How does a small protein grip a patch of leucine and alanine that is bordered by charged side chains? The patch needs nonpolar cover, while the arginines and acids around it need water or an opposite charge. This is the problem posed by the regulatory protein RecX from Gammaproteobacteria, approached here with a three-helix minibinder.

Target sequence: MNDPTRQRALLLLARRDHSRRELFQKLFSKGFSKNAIQQVLDDLENENLLNEERFISNFIRFRSTKGYGPLKICAELGKHGIDDSRIYANDEWQVILWHERAISARIKRFGEAIPQEKQERIQQARFLQQRGFAMEQIRIALTNSL

Starting binder: QEAELTPEEKLEAAEFNAELQRIVKSGDEAAFIELIRKSDDKDPPYFGNGDEDEEDRLRQRRRFFRRLRRAAQ

Modelled complex:
Amino acid sequence: MNDPTRQRALLLLARRDHSRRELFQKLFSKGFSKNAIQQVLDDLENENLLNEERFISNFIRFRSTKGYGPLKICAELGKHGIDDSRIYANDEWQVILWHERAISARIKRFGEAIPQEKQERIQQARFLQQRGFAMEQIRIALTNSL
Amino acid sequence: QEAELTPEEKLEAAEFNAELQRIVKSGDEAAFIELIRKSDDKDPPYFGNGDEDEEDRLRQRRRFFRRLRRAAQ
Repeated sequence: MNDPTRQRALLLLARRDHSRRELFQKLFSKGFSKNAIQQVLDDLENENLLNEERFISNFIRFRSTKGYGPLKICAELGKHGIDDSRIYANDEWQVILWHERAISARIKRFGEAIPQEKQERIQQARFLQQRGFAMEQIRIALTNSL
Repeated sequence: QEAELTPEEKLEAAEFNAELQRIVKSGDEAAFIELIRKSDDKDPPYFGNGDEDEEDRLRQRRRFFRRLRRAAQ
């Protein structure tokens, strides 16, 4: 099919997986009609070239291995229209021990030494909070090592 | 329902689709990667930083090509 909407979608997907919402928004911003976009997205889903569960899995894996915490990952996926129940049900999510990821992020940034001074603990807690870890995970990370 | 495409953009889309169909039939992965590399699409990466390297980009494009060939069966 010599369809400019499909051609644009294929170029985007060849670079990486997309959520359905993200791909729709990019195609709509290019000026394609809503009906044309919806048909192309349905076709691409049927062909397994657009796969939102694959997008979610890859997103979780990549963000978590870069040291981002669960609150940030959920917020980012929420911008894609993906609710928490879908995130929690995802196999990549279920295998992550978030307190261990928080400890790893602390160690990578600050070293293995557990912070003893009040100002040092505040600095490290703030970093982990900005990475999107929950307070319980932060508390564990400031008092434990791997 | 092709909004705002110039005649040049329509021609480029047709040429891309024809070349892609030829590449998919032949299974020429290197030609696919070159076709995508020639595209002038400056879309930001998944993750919004510069950590992705050329090897990751090539790996993703090879995976996509394999899916594209399966879809064409």

All structures and binding outcomes here are computational estimates, and none has been measured. Each variant is compared with the parent, the best design up to that point. Mutations always refer to the binder.

What does F32E, in helix 2, do to the starting design?

Result: The variant is a far poorer predicted binder. The binder's Phe32 only grazes target Ala14, and glutamate makes no lasting contact. So small an interface change hardly explains the loss; the ring may instead support the binder's own fold.

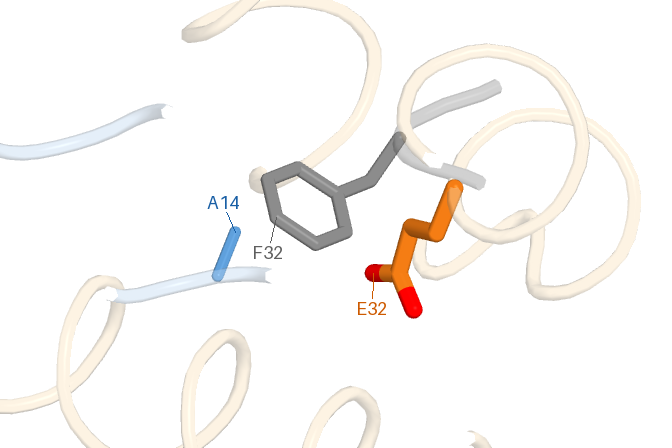
F32E near target Ala14, with the old side chain gray, the new one orange and target residues blue. Only one of the repeated predictions is pictured each time, with dashes for its possible hydrogen bonds; a bond that most other predictions lack is treated as absent in the text.

What happens with L20K in helix 1 and P44F in the loop after helix 2?

Result: Predicted binding is essentially unchanged. Lys20 rests against target Leu10, which leucine only brushed. Phe44, unlike the proline, packs on target Arg16, but the binder's Tyr46 leaves that arginine, so one contact may simply replace another.

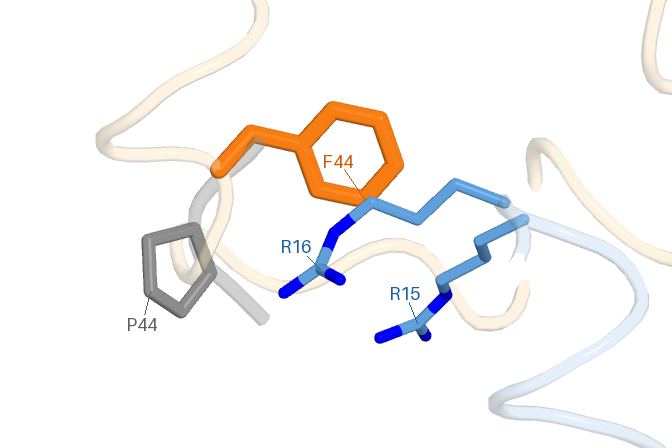
P44F with target Arg15 and Arg16.

How does P44E fare alongside A71D, in helix 3?

Result: The pair is predicted to be harmful. Glu44 gains a salt bridge to target Arg15. Asp71 packs on target Glu47 as alanine did, but now sets one negative charge against another. That repulsion may outweigh the bridge, though neither mutation is tried alone.

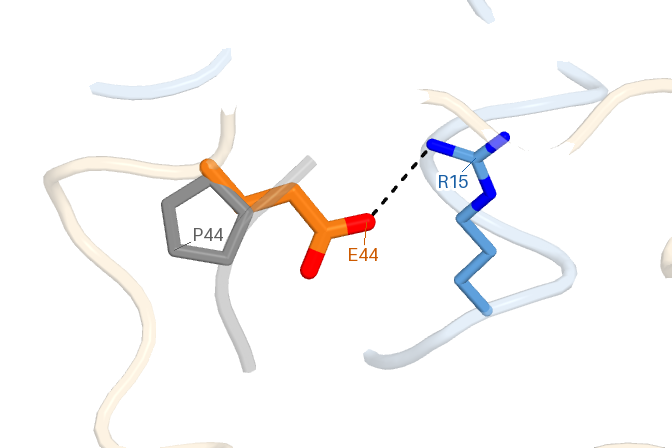
P44E with target Arg15.

What follows from the charge reversal R57E in helix 3?

Result: This variant is predicted to bind more tightly, and it becomes the parent. Arg57 had no stable partner, whereas Glu57 forms a salt bridge with target Arg15. The binder also shifts, bringing its Tyr46 onto target Phe59 and His80. An acid plausibly suits this spot because the binder's Arg61 already puts positive charge near target Arg15.

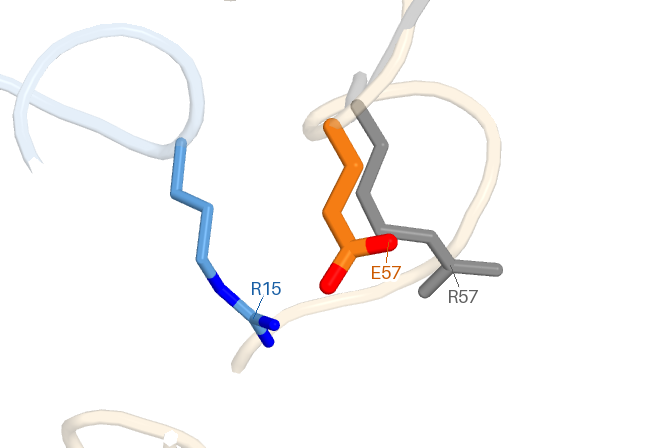
R57E with target Arg15.

What is the effect of adding a hydroxyl with F64Y, in helix 3?

Result: Predicted binding is sharply reduced. The binder's Phe64 sits among target Leu10, Leu13, Ala14 and Leu49. Tyrosine loses Leu10, the binder moves, and its Asp40 loses a salt bridge to target Arg15. The nonpolar patch probably accommodates the added hydroxyl poorly.

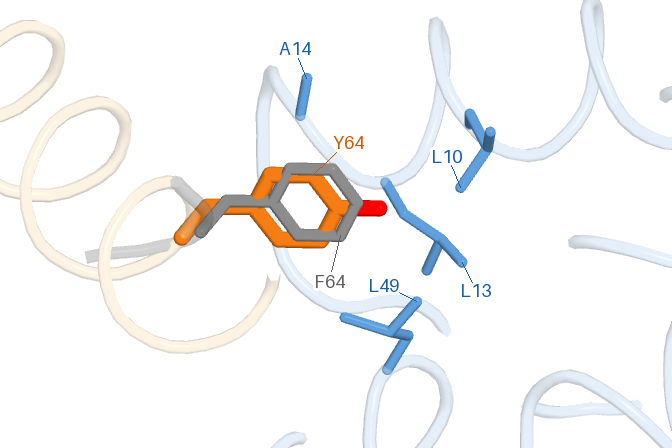
F64Y with target Leu10, Leu13, Ala14 and Leu49.

What about D51K, in the loop before helix 3?

Result: The mutation is predicted to be neutral. Asp51 packed on target Phe62 and Lys66 and formed a salt bridge with target Arg63, while lysine holds none of these. Either the loop contacts add little, or new packing on target Leu11, Ala14 and Arg15 compensates.

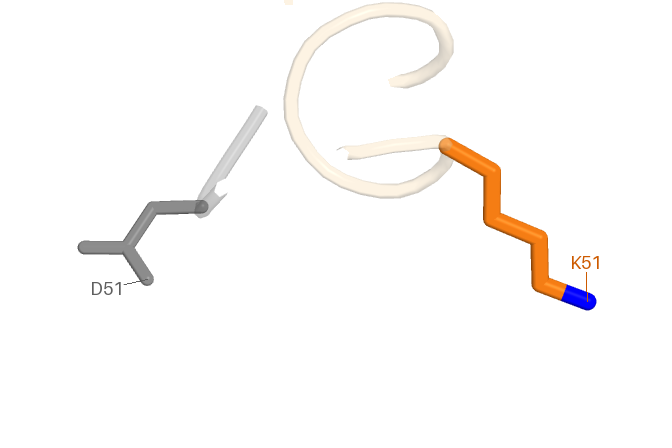
D51K, with the old binder laid onto the new pose and no target residue near enough to draw.

How do E2R, near the N terminus, and R67K, in helix 3, act together?

Result: They make a poorer predicted binder. Glu2 hydrogen-bonded to target Ser33, whereas Arg2 only skims target Lys30 and Gly31. Lys67 stays against the like-charged target Arg54 but lacks arginine's salt bridge to target Asp17. Either loss could be responsible.

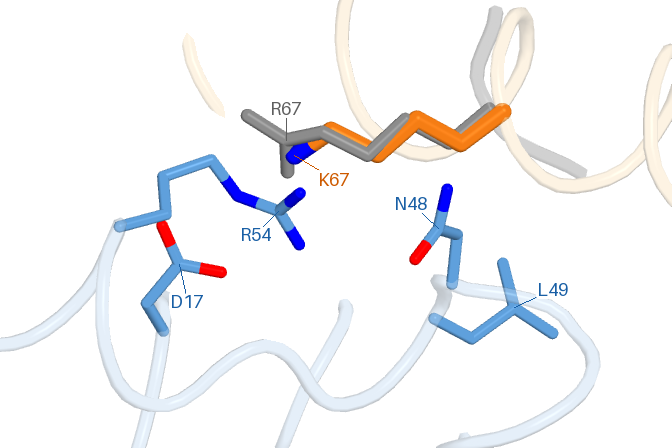
R67K with target Asp17, Asn48, Leu49 and Arg54.

What comes of combining E2N with F64D?

Result: The variant is predicted to bind far more weakly. No reliable pose emerges, so new contacts cannot be read. The parent's Glu2 bonds to target Ser33, but the likelier cause is position 64, where a short, charged aspartate replaces the ring covering the leucine patch.

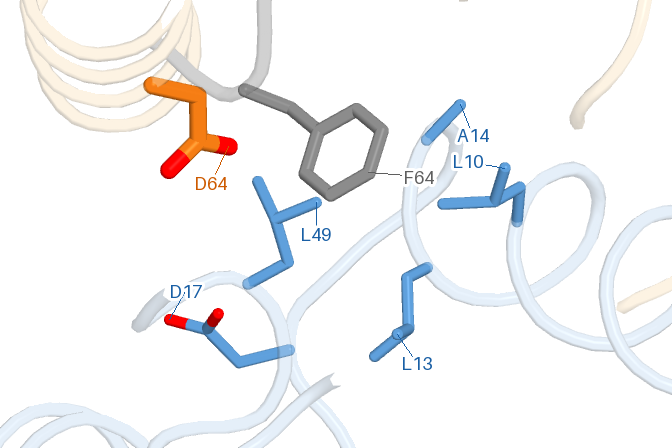
F64D with target Leu10, Leu13, Ala14, Asp17 and Leu49.

And if F64D is paired with L68V, one helical turn away?

Result: This combination is predicted to be strongly deleterious. Again the binder cannot be placed with confidence. In the parent, Phe64 and Leu68 both pack on target Leu49. The shared F64D is the main suspect, and the effect of the shorter valine cannot be separated from it.

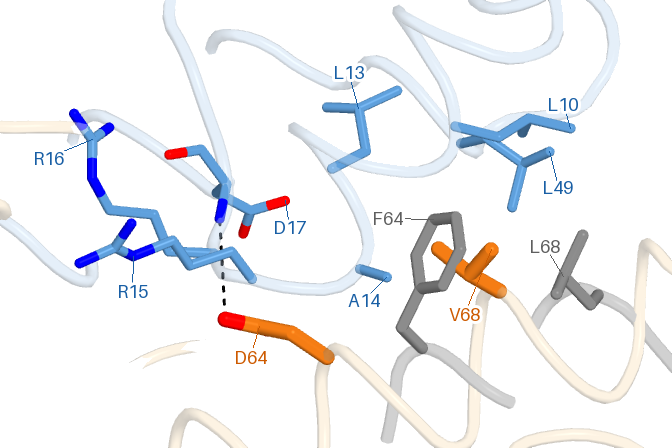
F64D and L68V with target residues including Leu10, Leu13, Ala14 and Leu49.

How does the nonpolar substitution F32I behave?

Result: Predicted binding is greatly reduced. Isoleucine gives up the ring's faint touch on target Ala14, and the bridge from binder Asp40 to target Arg15 disappears. Since both an acid and a branched hydrocarbon fare badly here, phenylalanine's size and shape probably matter, perhaps for positioning helix 2.

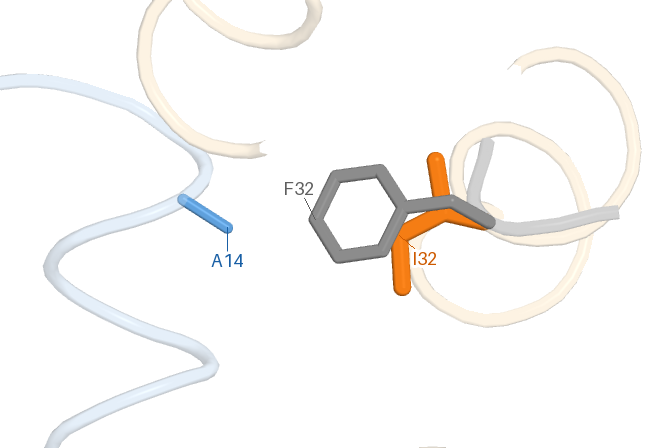
F32I with target Ala14.

What does F64E do on its own?

Result: It is predicted to be very harmful. The ring's packing on target Leu10, Leu13, Ala14 and Leu49 gives way to no dependable pose. One acid at this position is enough, presumably because burying a carboxylate among leucines strips away its water without offering a partner.

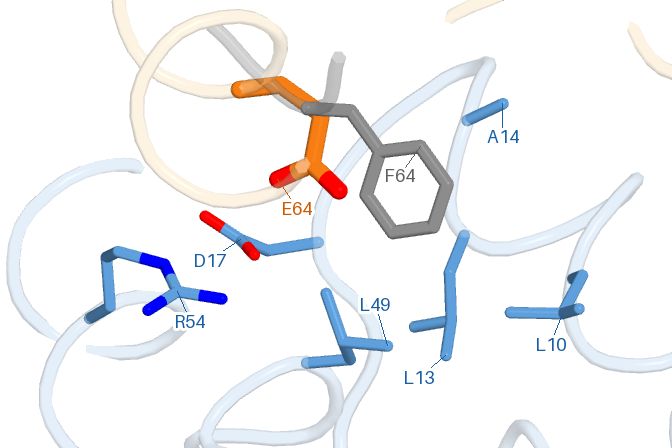
F64E with target Leu10, Leu13, Ala14, Asp17, Leu49 and Arg54.

Where does F64M leave the design?

Result: The variant is predicted to bind more weakly, though the drop is smaller than with tyrosine or the acids. Methionine keeps target Leu13, Ala14 and Leu49 but misses Leu10. Its nonpolar character appears to suit the patch, while its slender chain covers less than the ring.

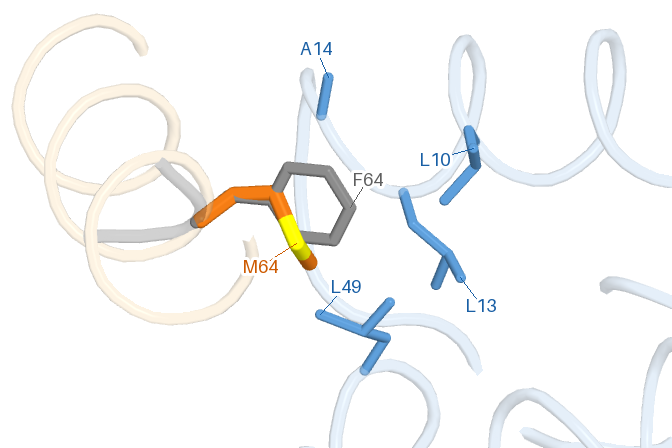
F64M with target Leu10, Leu13, Ala14 and Leu49.

What results from S39N in helix 2 with F47L in the following loop?

Result: Predicted binding is improved, and both mutations pass into the new parent. Asn39 packs on target Leu11, as serine did. Leu47 gives up the ring's contacts with target Phe59, Phe62 and Arg63, and binder Tyr46 leaves target Phe59 and His80. These changes do not explain the gain, and neither mutation can be credited alone, but the loop's hold on that region seems dispensable.

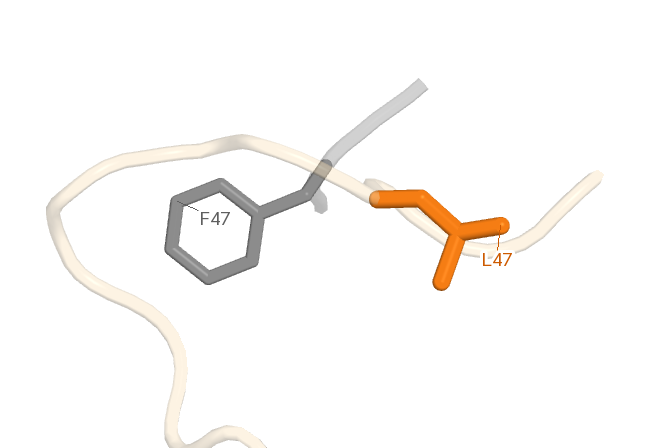
F47L, with the old binder laid onto the new pose and no target residue near enough to draw.

What difference does I36M make in helix 2?

Result: It is predicted to be harmless, with no clear benefit. Isoleucine scarcely reaches target Leu11 in this parent, while the longer methionine packs on both Leu11 and Ala14. Extra nonpolar contact here apparently adds little.

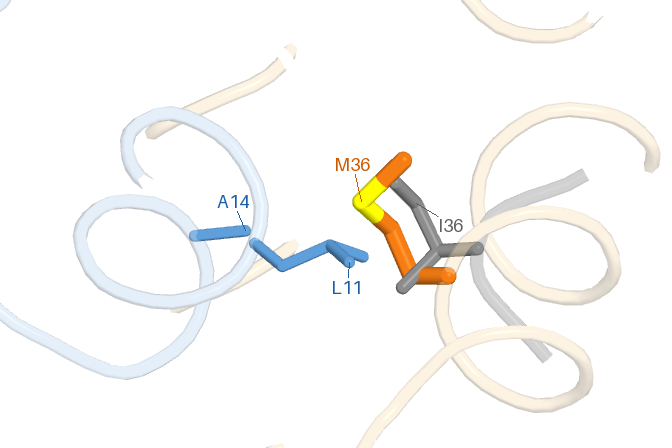
I36M with target Leu11 and Ala14.

How does the design respond to L5V, in the N-terminal loop, with R67E?

Result: The pair is predicted to be deleterious. Val5 keeps leucine's packing on target Pro4. Glu67 removes the like-charge pairing with target Arg54 and hydrogen-bonds to target Asn48, but loses the bridge to target Asp17. The pose shifts, and binder Asn17 loses a hydrogen bond to target Asp3. Both variants at position 67 lose the Asp17 bridge, suggesting that arginine is useful, although each carries a second mutation.

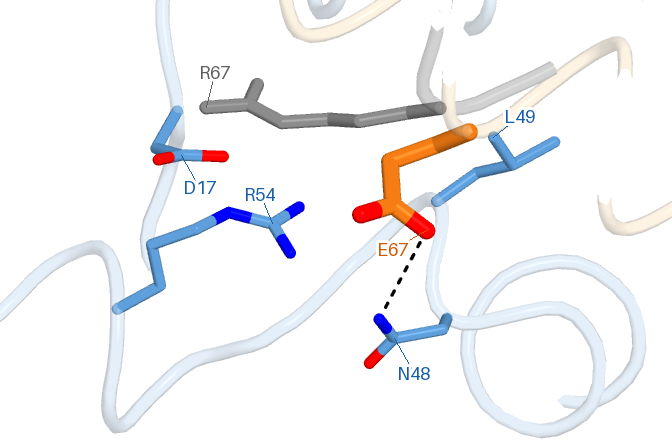
R67E with target Asp17, Asn48, Leu49 and Arg54.

What happens with E55Y, just before helix 3?

Result: Predicted binding stays about the same. Neither glutamate nor tyrosine keeps a contact with the target, which probably explains why such different side chains are interchangeable.

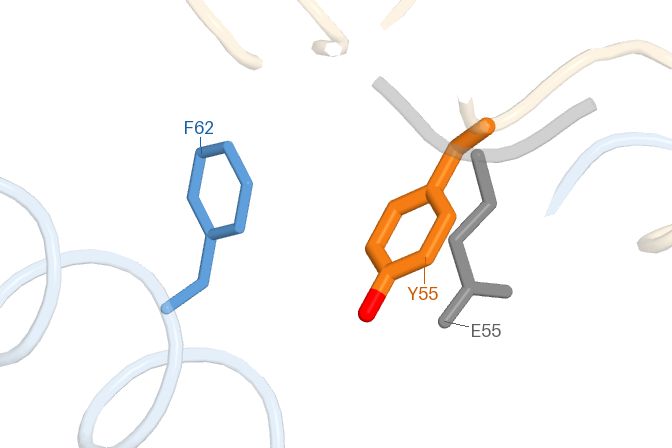
E55Y with target Phe62.

What does F16Y do in helix 1?

Result: The variant is a much poorer predicted binder. Tyrosine packs on target Gln7 and Leu11 just as phenylalanine does. However, binder Ala13 and Asn17 lose their contacts with target Asp3, and binder Arg67 loses its bridge to target Asp17, although binder Glu57 regains its bridge to target Arg15. The hydroxyl may unsettle how the helices sit on the target.

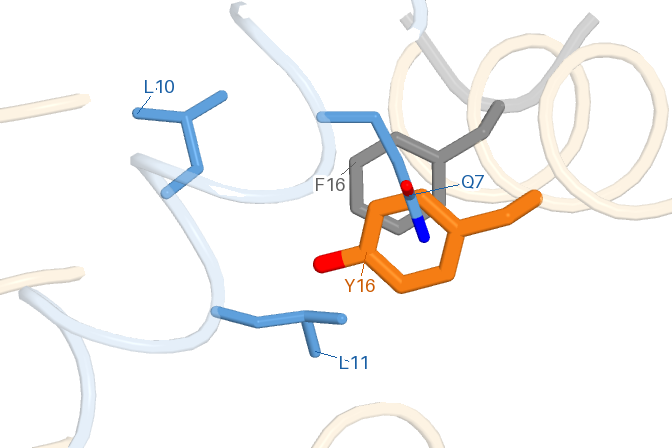
F16Y with target Gln7, Leu10 and Leu11.

What is the outcome of D40N, in helix 2, together with E55D?

Result: This variant is predicted to bind much more weakly. Asp40 formed a salt bridge with target Arg15; the neutral asparagine instead lies against target Arg54 in a shifted pose. Position 55 has no lasting contact before or after and tolerated tyrosine, so the lost charge at position 40 is the likelier cause.

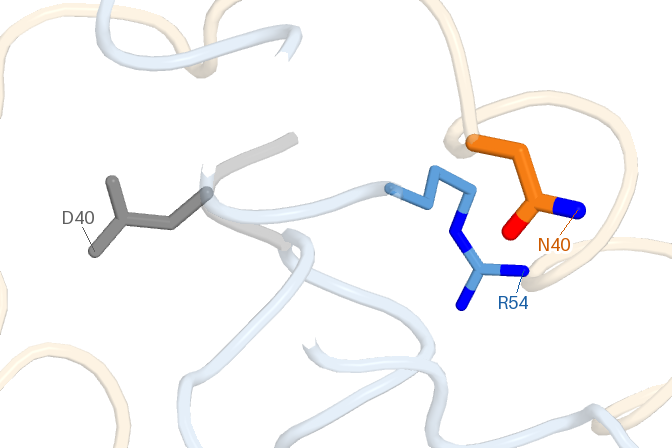
D40N with target Arg54, the old binder laid onto the new pose.

How does G50L, in the loop between helices 2 and 3, fare?

Result: The mutation is predicted to be neutral. Glycine has no steady partner, and leucine only grazes target Arg63 and Glu76. Binder Tyr46 picks up contacts with target Glu22 and Gln25, again suggesting that this loop can change partners to little effect.

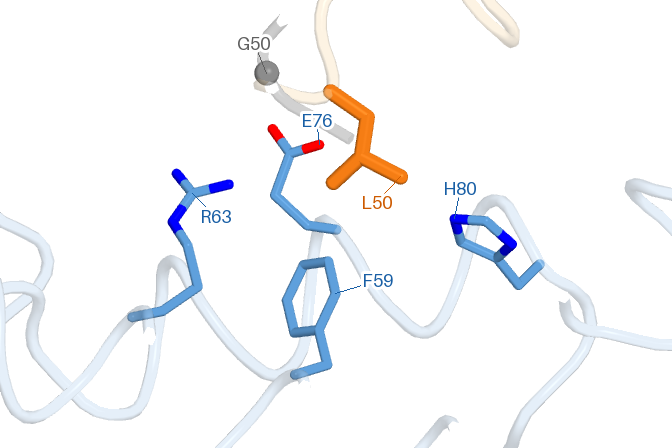
G50L with target Phe59, Arg63, Glu76 and His80.

The best design overall carries R57E, S39N and F47L. It is a far better predicted binder than the starting design, and its interface is modelled with confidence.

Final binder: QEAELTPEEKLEAAEFNAELQRIVKSGDEAAFIELIRKNDDKDPPYLGNGDEDEEDELRQRRRFFRRLRRAAQ

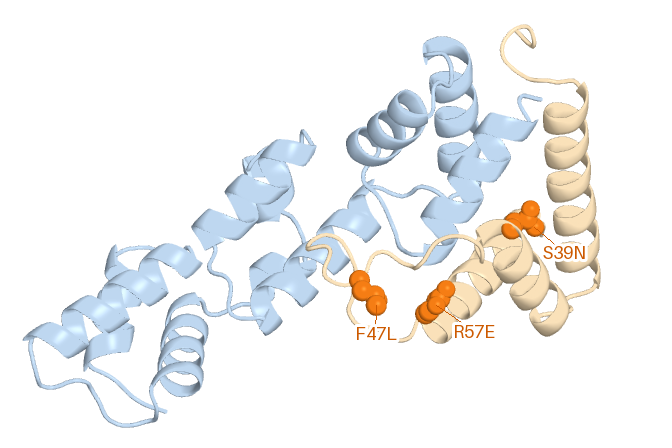
The whole final complex, with the target pale blue, the binder pale orange and side chains that differ from the start as orange spheres.

What, then, does this target want from a binder? The predictions favor phenylalanine at binder position 64, covering target Leu10, Leu13, Ala14 and Leu49, and at position 16, against target Gln7 and Leu11. They also favor phenylalanine at position 32, perhaps for structural support. Around these, binder Leu5 and Ala13 cover target Pro4, Asn17 hydrogen-bonds to target Asp3, Asn39 meets target Leu11, and Leu68 packs on target Leu49.

At the rim, the predictions favor acids toward target Arg15: Asp40, whose bridge persists in the final model, and Glu57, whose bridge comes and goes. More tentatively, they favor Arg67 opposite target Asp17 and an uncharged residue at position 71, beside target Glu47. They disfavor a hydroxyl on the ring at 16 or 64, an acid or methionine at 64, and glutamate or isoleucine at 32. Extra contacts from the loop between helices 2 and 3 bring no clear predicted benefit.